# An antibody Fv against a plasmid stabilization protein

The helical site on this plasmid stabilization protein from Pseudomonadota posed a mixed chemical problem. Acidic side chains, which are costly to bury without polar partners, lay among aromatic and aliphatic ones, which pair best with nonpolar surfaces. All structures and binding outcomes here were predicted by computer, and none was measured.

Target sequence: MASYQVLNTASYRIDEIYLYSWDQWGEAQAKRYIQGLFDCIEKIAKREVLWKVIPAEYEVSGYYTHYEKHFVYWRELSDGSVGIATILHQSMSIGDRLLEDL

Starting antibody: VH: EVQLVESGGGLVQPGGSLRLSCAASGFTSDYNVVHWVRQAPGKGLEWVASILTDFGYTSYADSVKGRFTISADTSKNTAYLQMNSLRAEDTAVYYCARQELTRIGNFYELKAIDYWGQGTLVTVSS VL: DIQMTQSPSSLSASVGDRVTITCRASQSIGDNLAWYQQKPGKAPKLLIYSDDTLQSGVPSRFSGSRSGTDFTLTISSLQPEDFATYYCQQSRKITSLTFGQGTKVEIK

Numbering is sequential along each chain, rather than following an antibody scheme. Each variant was built on and compared with the template, the best design up to that point.

## CDR-H3 and its neighbours along the target helix

The heavy-chain edit L101F left predicted binding about the same. Like leucine, phenylalanine rested on target Leu19 and Trp22, so the larger side chain found no new partner. Elsewhere, heavy-chain Tyr57 lost its hydrogen bond to target Glu16. The template kept leucine.

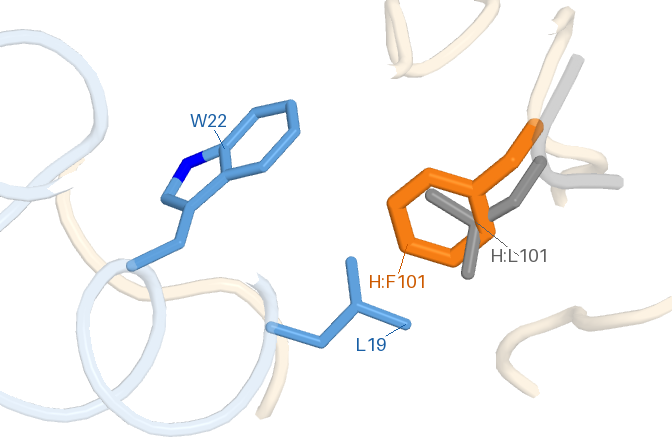
Heavy-chain L101F beside target Leu19 and Trp22, with the old side chain gray, the new one orange and target residues blue. The close-ups each come from a single predicted structure, whose polar contacts are dashed; only those that persist from model to model count as bonds in the text.

With heavy-chain Y108S, the antibody was predicted to bind more weakly. Serine preserved the tyrosine's hydrogen bond to target Asp15 and its backbone hydrogen bond and packing with Tyr18, but no longer packed on Asp15. Since the polar contacts survived, the ring's bulk was probably what mattered.

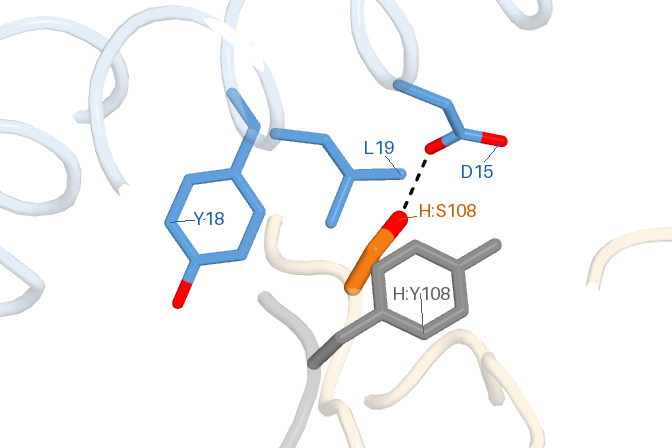
Heavy-chain Y108S with target Asp15, Tyr18 and Leu19.

A variant combining heavy-chain Y108K and light-chain T95Y was predicted to bind far more weakly. The edits removed the ring over target Asp15 and Tyr18 and the small CDR-L3 threonine that hydrogen-bonded to Asp23. No reliable pose emerged, and their effects could not be separated.

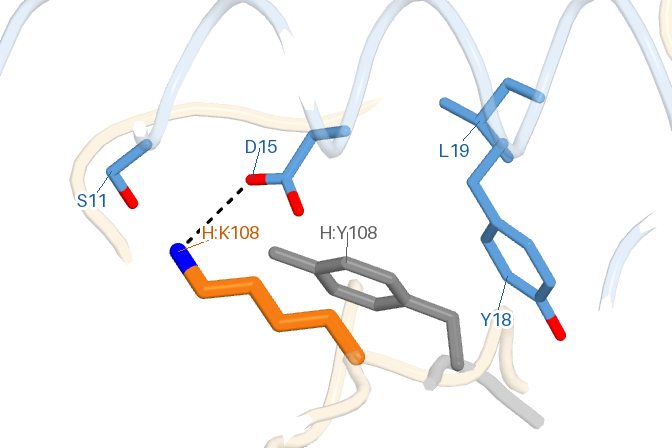
Heavy-chain Y108K near target Ser11, Asp15, Tyr18 and Leu19.

Heavy-chain I104V made little difference to predicted binding. Neither side chain held a lasting contact with the target, which probably explained why a methyl group was dispensable. The template was unchanged.

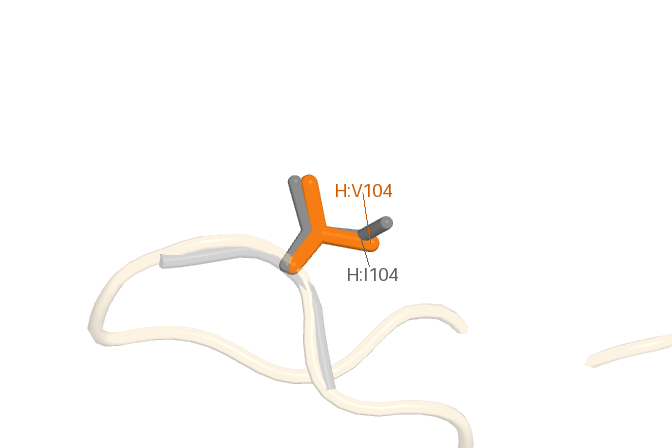
Heavy-chain I104V, with no target residue near enough to be drawn.

Pairing heavy-chain Y57K with Y108N gave much weaker predicted binding. Polar side chains replaced the CDR-H2 ring on target Tyr20 and the CDR-H3 ring on Tyr18. Lost nonpolar surface was a plausible cause, but the pose was too uncertain to show it.

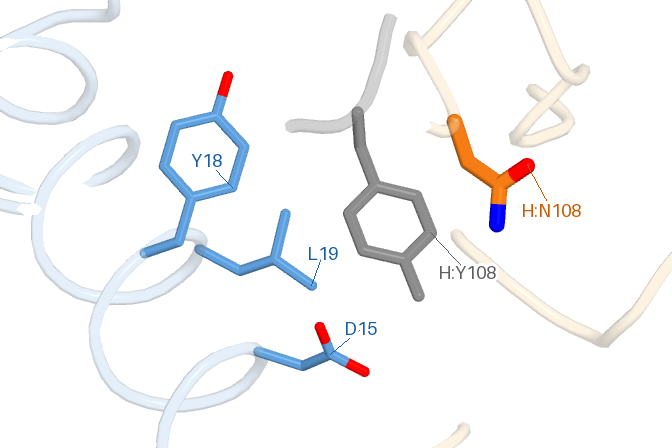
Heavy-chain Y108N overlaid on the template's pose, with target Asp15, Tyr18 and Leu19.

## The surface from target Asp15 to Asp23

Heavy-chain Y57I together with light-chain I94L was predicted to bind more tightly. Ile57 gave up the tyrosine's hydrogen bond to target Glu16, stayed on Tyr20 and reached Asp23. Leu94 still lay against target Trp22 and Asp23 and added Leu19, although the backbone hydrogen bond to Asp23 was not seen in this variant. Better nonpolar fit may have outweighed the polar losses, but neither edit was tested alone. Both entered the template.

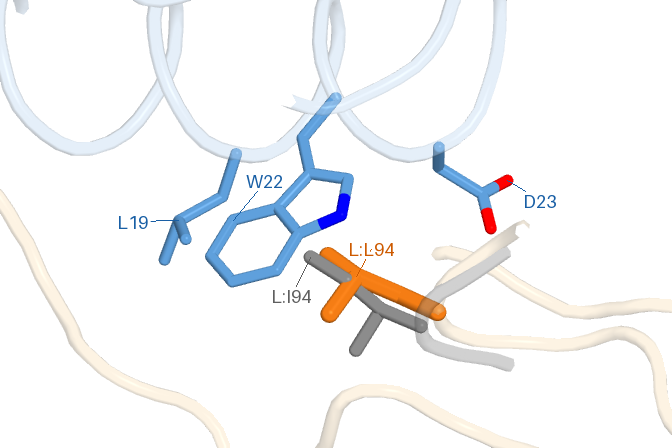
Light-chain I94L against target Leu19, Trp22 and Asp23.

The heavy-chain pair F107E and Y108M was predicted to bind more weakly. Phe107 had rested on target Tyr18, Lys31 and Ile34, whereas glutamate found no stable partner. Met108 touched target Ile14, Asp15, Tyr18 and Ile34 without hydrogen-bonding to Asp15. The pose shifted, and heavy-chain Tyr31 traded its hydrogen bond to Asp15 for bonds to Tyr12 and Glu16. The new contacts apparently did not make up for the missing rings.

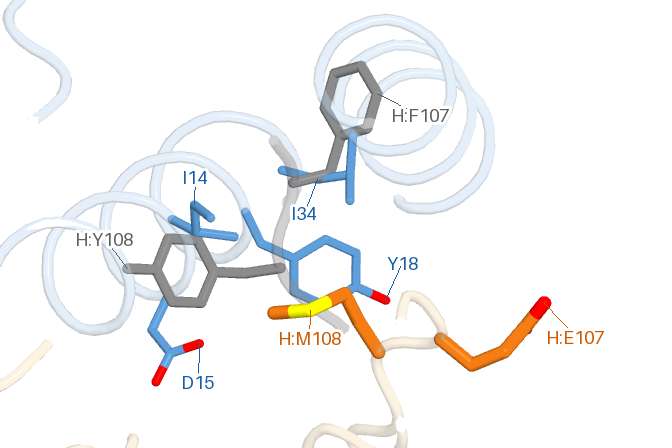
Heavy-chain F107E and Y108M with target Ile14, Asp15, Tyr18 and Ile34, the old binder overlaid on the new pose.

Predicted binding fell sharply with heavy-chain Y108S plus light-chain T95D, and no dependable pose was found. Serine had already been unfavorable on the earlier template. Aspartate may have compounded this by placing a negative charge where threonine had hydrogen-bonded to target Asp23.

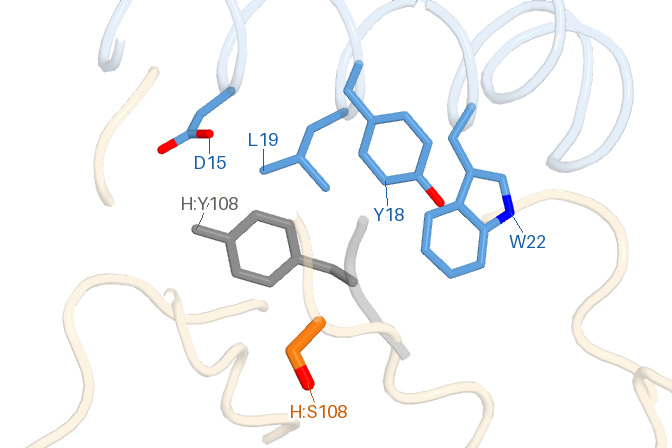
Heavy-chain Y108S near target Asp15, Tyr18, Leu19 and Trp22.

Heavy-chain Y31R with E109D was predicted to bind much more weakly. In CDR-H1, Tyr31 had hydrogen-bonded to target Asp15 and covered both it and Leu19. Arginine formed a salt bridge with Asp15 and touched Tyr12, but left Leu19. Glu109 had only grazed target Trp22, and aspartate made no lasting contact. For this pair, a new salt bridge was not enough.

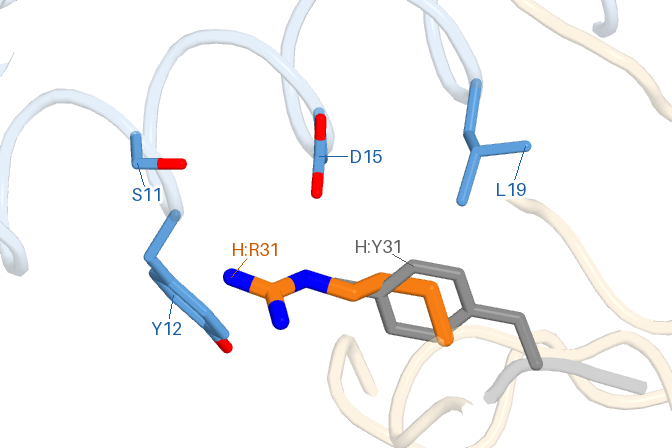
Heavy-chain Y31R with target Ser11, Tyr12, Asp15 and Leu19.

On its own, heavy-chain Y31G also weakened predicted binding greatly. Glycine retained none of the tyrosine's contacts. As in the preceding variant, heavy-chain Leu101 lost target Trp22 and heavy-chain Phe107 lost Tyr18, suggesting that Tyr31 also helped seat CDR-H3.

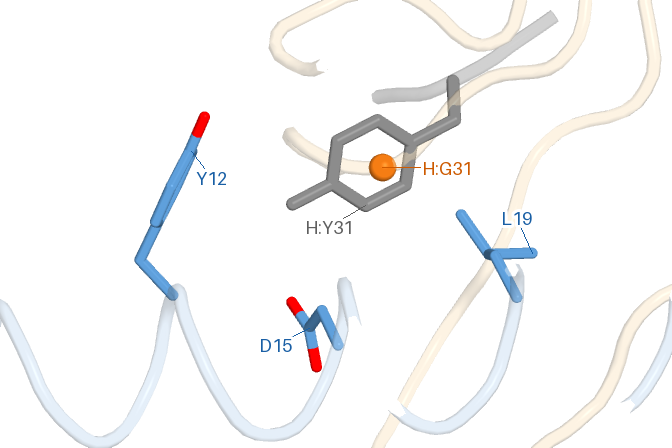
Heavy-chain Y31G near target Tyr12, Asp15 and Leu19.

The variant carrying heavy-chain R103D and light-chain L94R was predicted to bind far more weakly. Aspartate reversed the charge that had paired with target Asp15, while arginine put a charge where leucine had met Leu19 and Trp22. Either could have been disruptive, and there was no trustworthy pose to inspect.

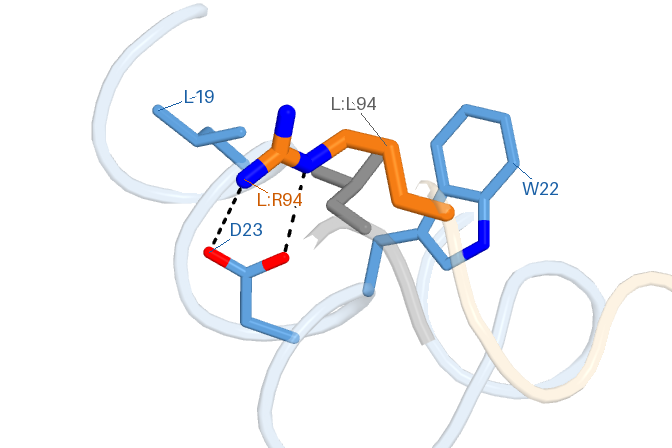
Light-chain L94R near target Leu19, Trp22 and Asp23.

## The Phe38 patch and the light-chain edge

Heavy-chain N106I was predicted to bind more tightly. Asparagine had touched only target Phe38, whereas isoleucine also lay against Ile34 and Gln35. A branched hydrocarbon probably suited this largely nonpolar patch better than an amide did. The edit was carried forward.

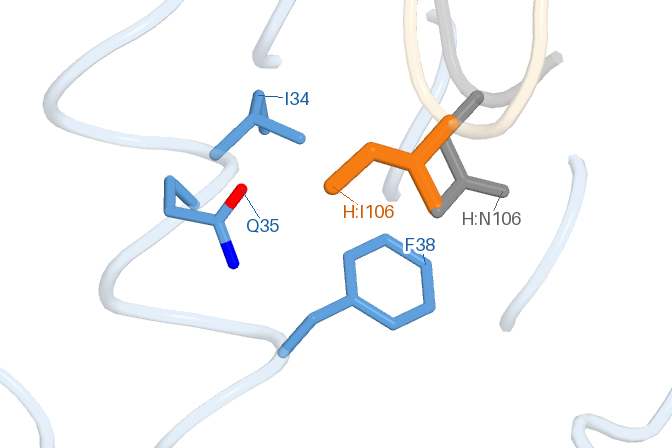
Heavy-chain N106I against target Ile34, Gln35 and Phe38.

Light-chain K93I brought a large drop in predicted binding. Both side chains packed on target Asp23, so the local contacts did not explain it. Losing a positive charge near that acid may have mattered, although no salt bridge had been seen. Farther off, heavy-chain Tyr31 lost its packing on target Asp15 and Leu19, and heavy-chain Ile106 lost Ile34.

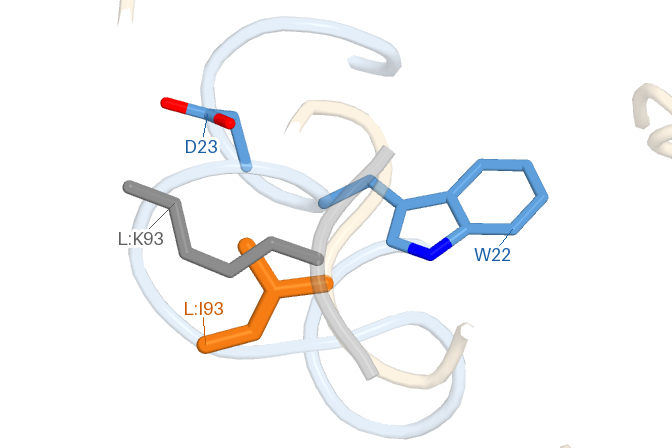
Light-chain K93I beside target Trp22 and Asp23.

With light-chain N32Y, predicted binding was essentially unchanged. The CDR-L1 asparagine had no steady partner, and tyrosine reached target Glu27 with a hydrogen bond. Such a peripheral bond may gain little over bonding to water. The edit was not kept.

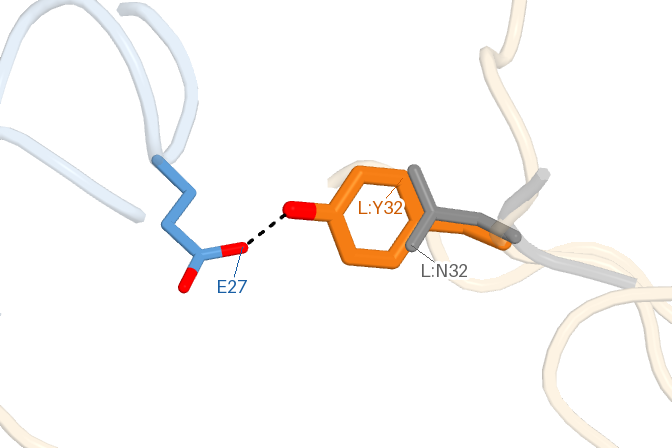
Light-chain N32Y with target Glu27.

The light-chain T95F variant was predicted to bind much more weakly. Threonine had hydrogen-bonded to target Asp23 through both side chain and backbone, while phenylalanine merely pressed against it. This suggested a need for a small, neutral hydrogen-bond donor, consistent with the earlier tyrosine and aspartate variants.

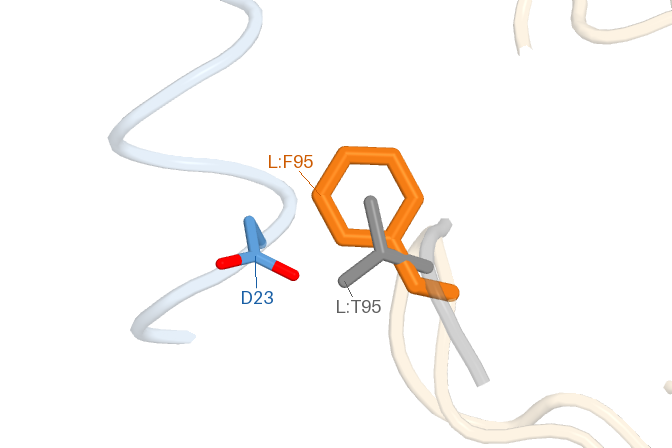
Light-chain T95F beside target Asp23.

## The heavy-chain loops across both helices

Heavy-chain Y31T and I106V together were predicted to bind more weakly. Thr31 made no lasting contact where tyrosine had met target Asp15 and Leu19, and Val106 kept Phe38 but lost Ile34 and Gln35. Both side chains seemed too short, though their separate costs were unknown.

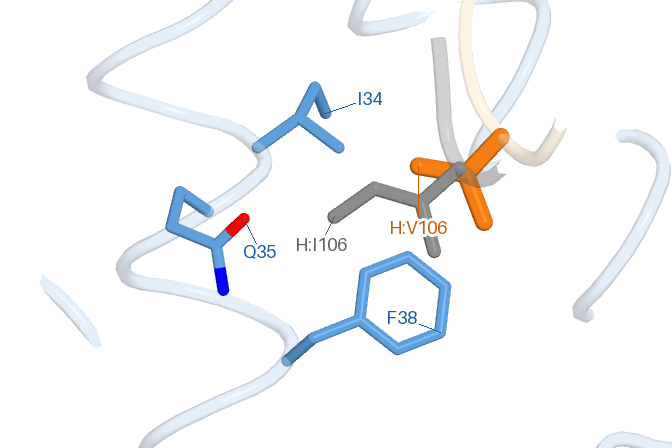
Heavy-chain I106V with target Ile34, Gln35 and Phe38.

For heavy-chain F55W with F107V, predicted binding was far weaker. Trp55 touched the same target residues as phenylalanine: Tyr12, Asp15, Glu16 and Leu19. Val107 kept Tyr18 and Lys31 but lost Ile34, and heavy-chain Tyr31 and Leu101 both came off target Leu19. Crowding at 55, a gap at 107, or both could have been responsible.

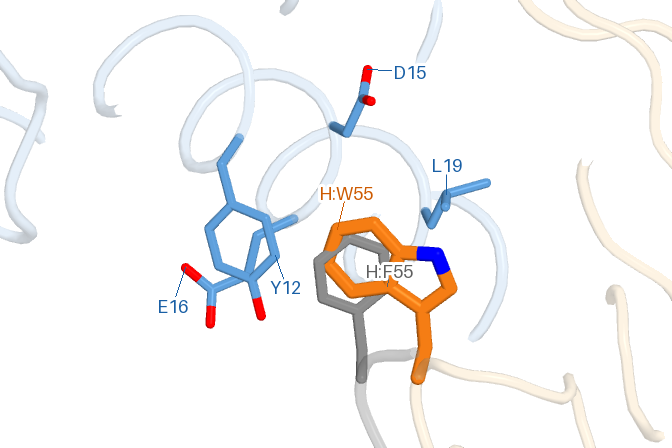
Heavy-chain F55W against target Tyr12, Asp15, Glu16 and Leu19.

Heavy-chain Y108F with I113M was predicted to bind more tightly. Phe108 lost the hydrogen bond to target Asp15 but kept the packing on Asp15, Tyr18 and Leu19 and the backbone hydrogen bond to Tyr18. Position 113 had no steady target contact before or after. The ring thus seemed more important than its hydroxyl, although the gain could not be assigned to either edit. Both were kept.

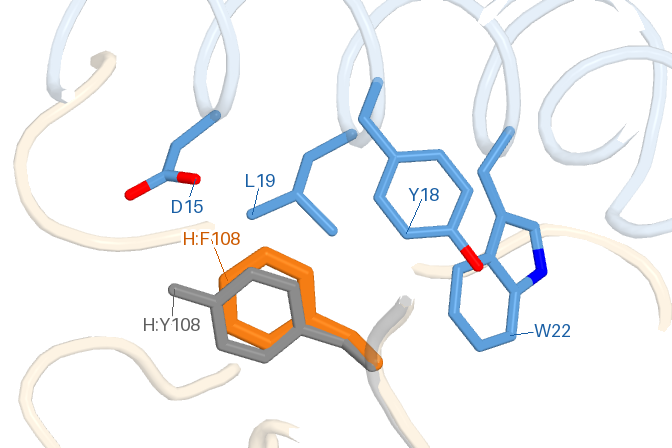
Heavy-chain Y108F with target Asp15, Tyr18, Leu19 and Trp22.

## What the target wants from a binder

That variant was the best overall, carrying heavy-chain Y57I, N106I, Y108F and I113M and light-chain I94L. It was predicted to bind far more tightly than the starting antibody, with a confidently modelled interface.

Final antibody: VH: EVQLVESGGGLVQPGGSLRLSCAASGFTSDYNVVHWVRQAPGKGLEWVASILTDFGITSYADSVKGRFTISADTSKNTAYLQMNSLRAEDTAVYYCARQELTRIGIFFELKAMDYWGQGTLVTVSS VL: DIQMTQSPSSLSASVGDRVTITCRASQSIGDNLAWYQQKPGKAPKLLIYSDDTLQSGVPSRFSGSRSGTDFTLTISSLQPEDFATYYCQQSRKLTSLTFGQGTKVEIK

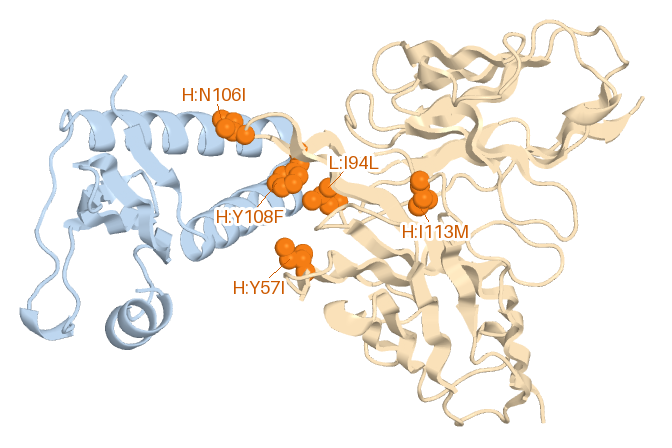
The final complex, with the target pale blue, the antibody pale orange and side chains that differ from the start as orange spheres.

The predictions favored broad nonpolar coverage of target Tyr18, Leu19 and Trp22, extending to Ile34 and Phe38. On the heavy chain, this meant tyrosine at 31, an aromatic ring at 108, isoleucine at 106 and either leucine or phenylalanine at 101. Support for heavy-chain Phe55, Ile57 and Phe107 and light-chain Leu94 came only from paired edits.

The target's acids were best served by existing partners: heavy-chain Tyr31 and Arg103 at Asp15, and light-chain Lys93 and Thr95 at Asp23. The predictions argued against shrinking the central rings, putting acids near these aspartates, or replacing light-chain Lys93 or Thr95 with hydrophobic residues. They favored preserving close packing over adding an isolated hydrogen bond or salt bridge.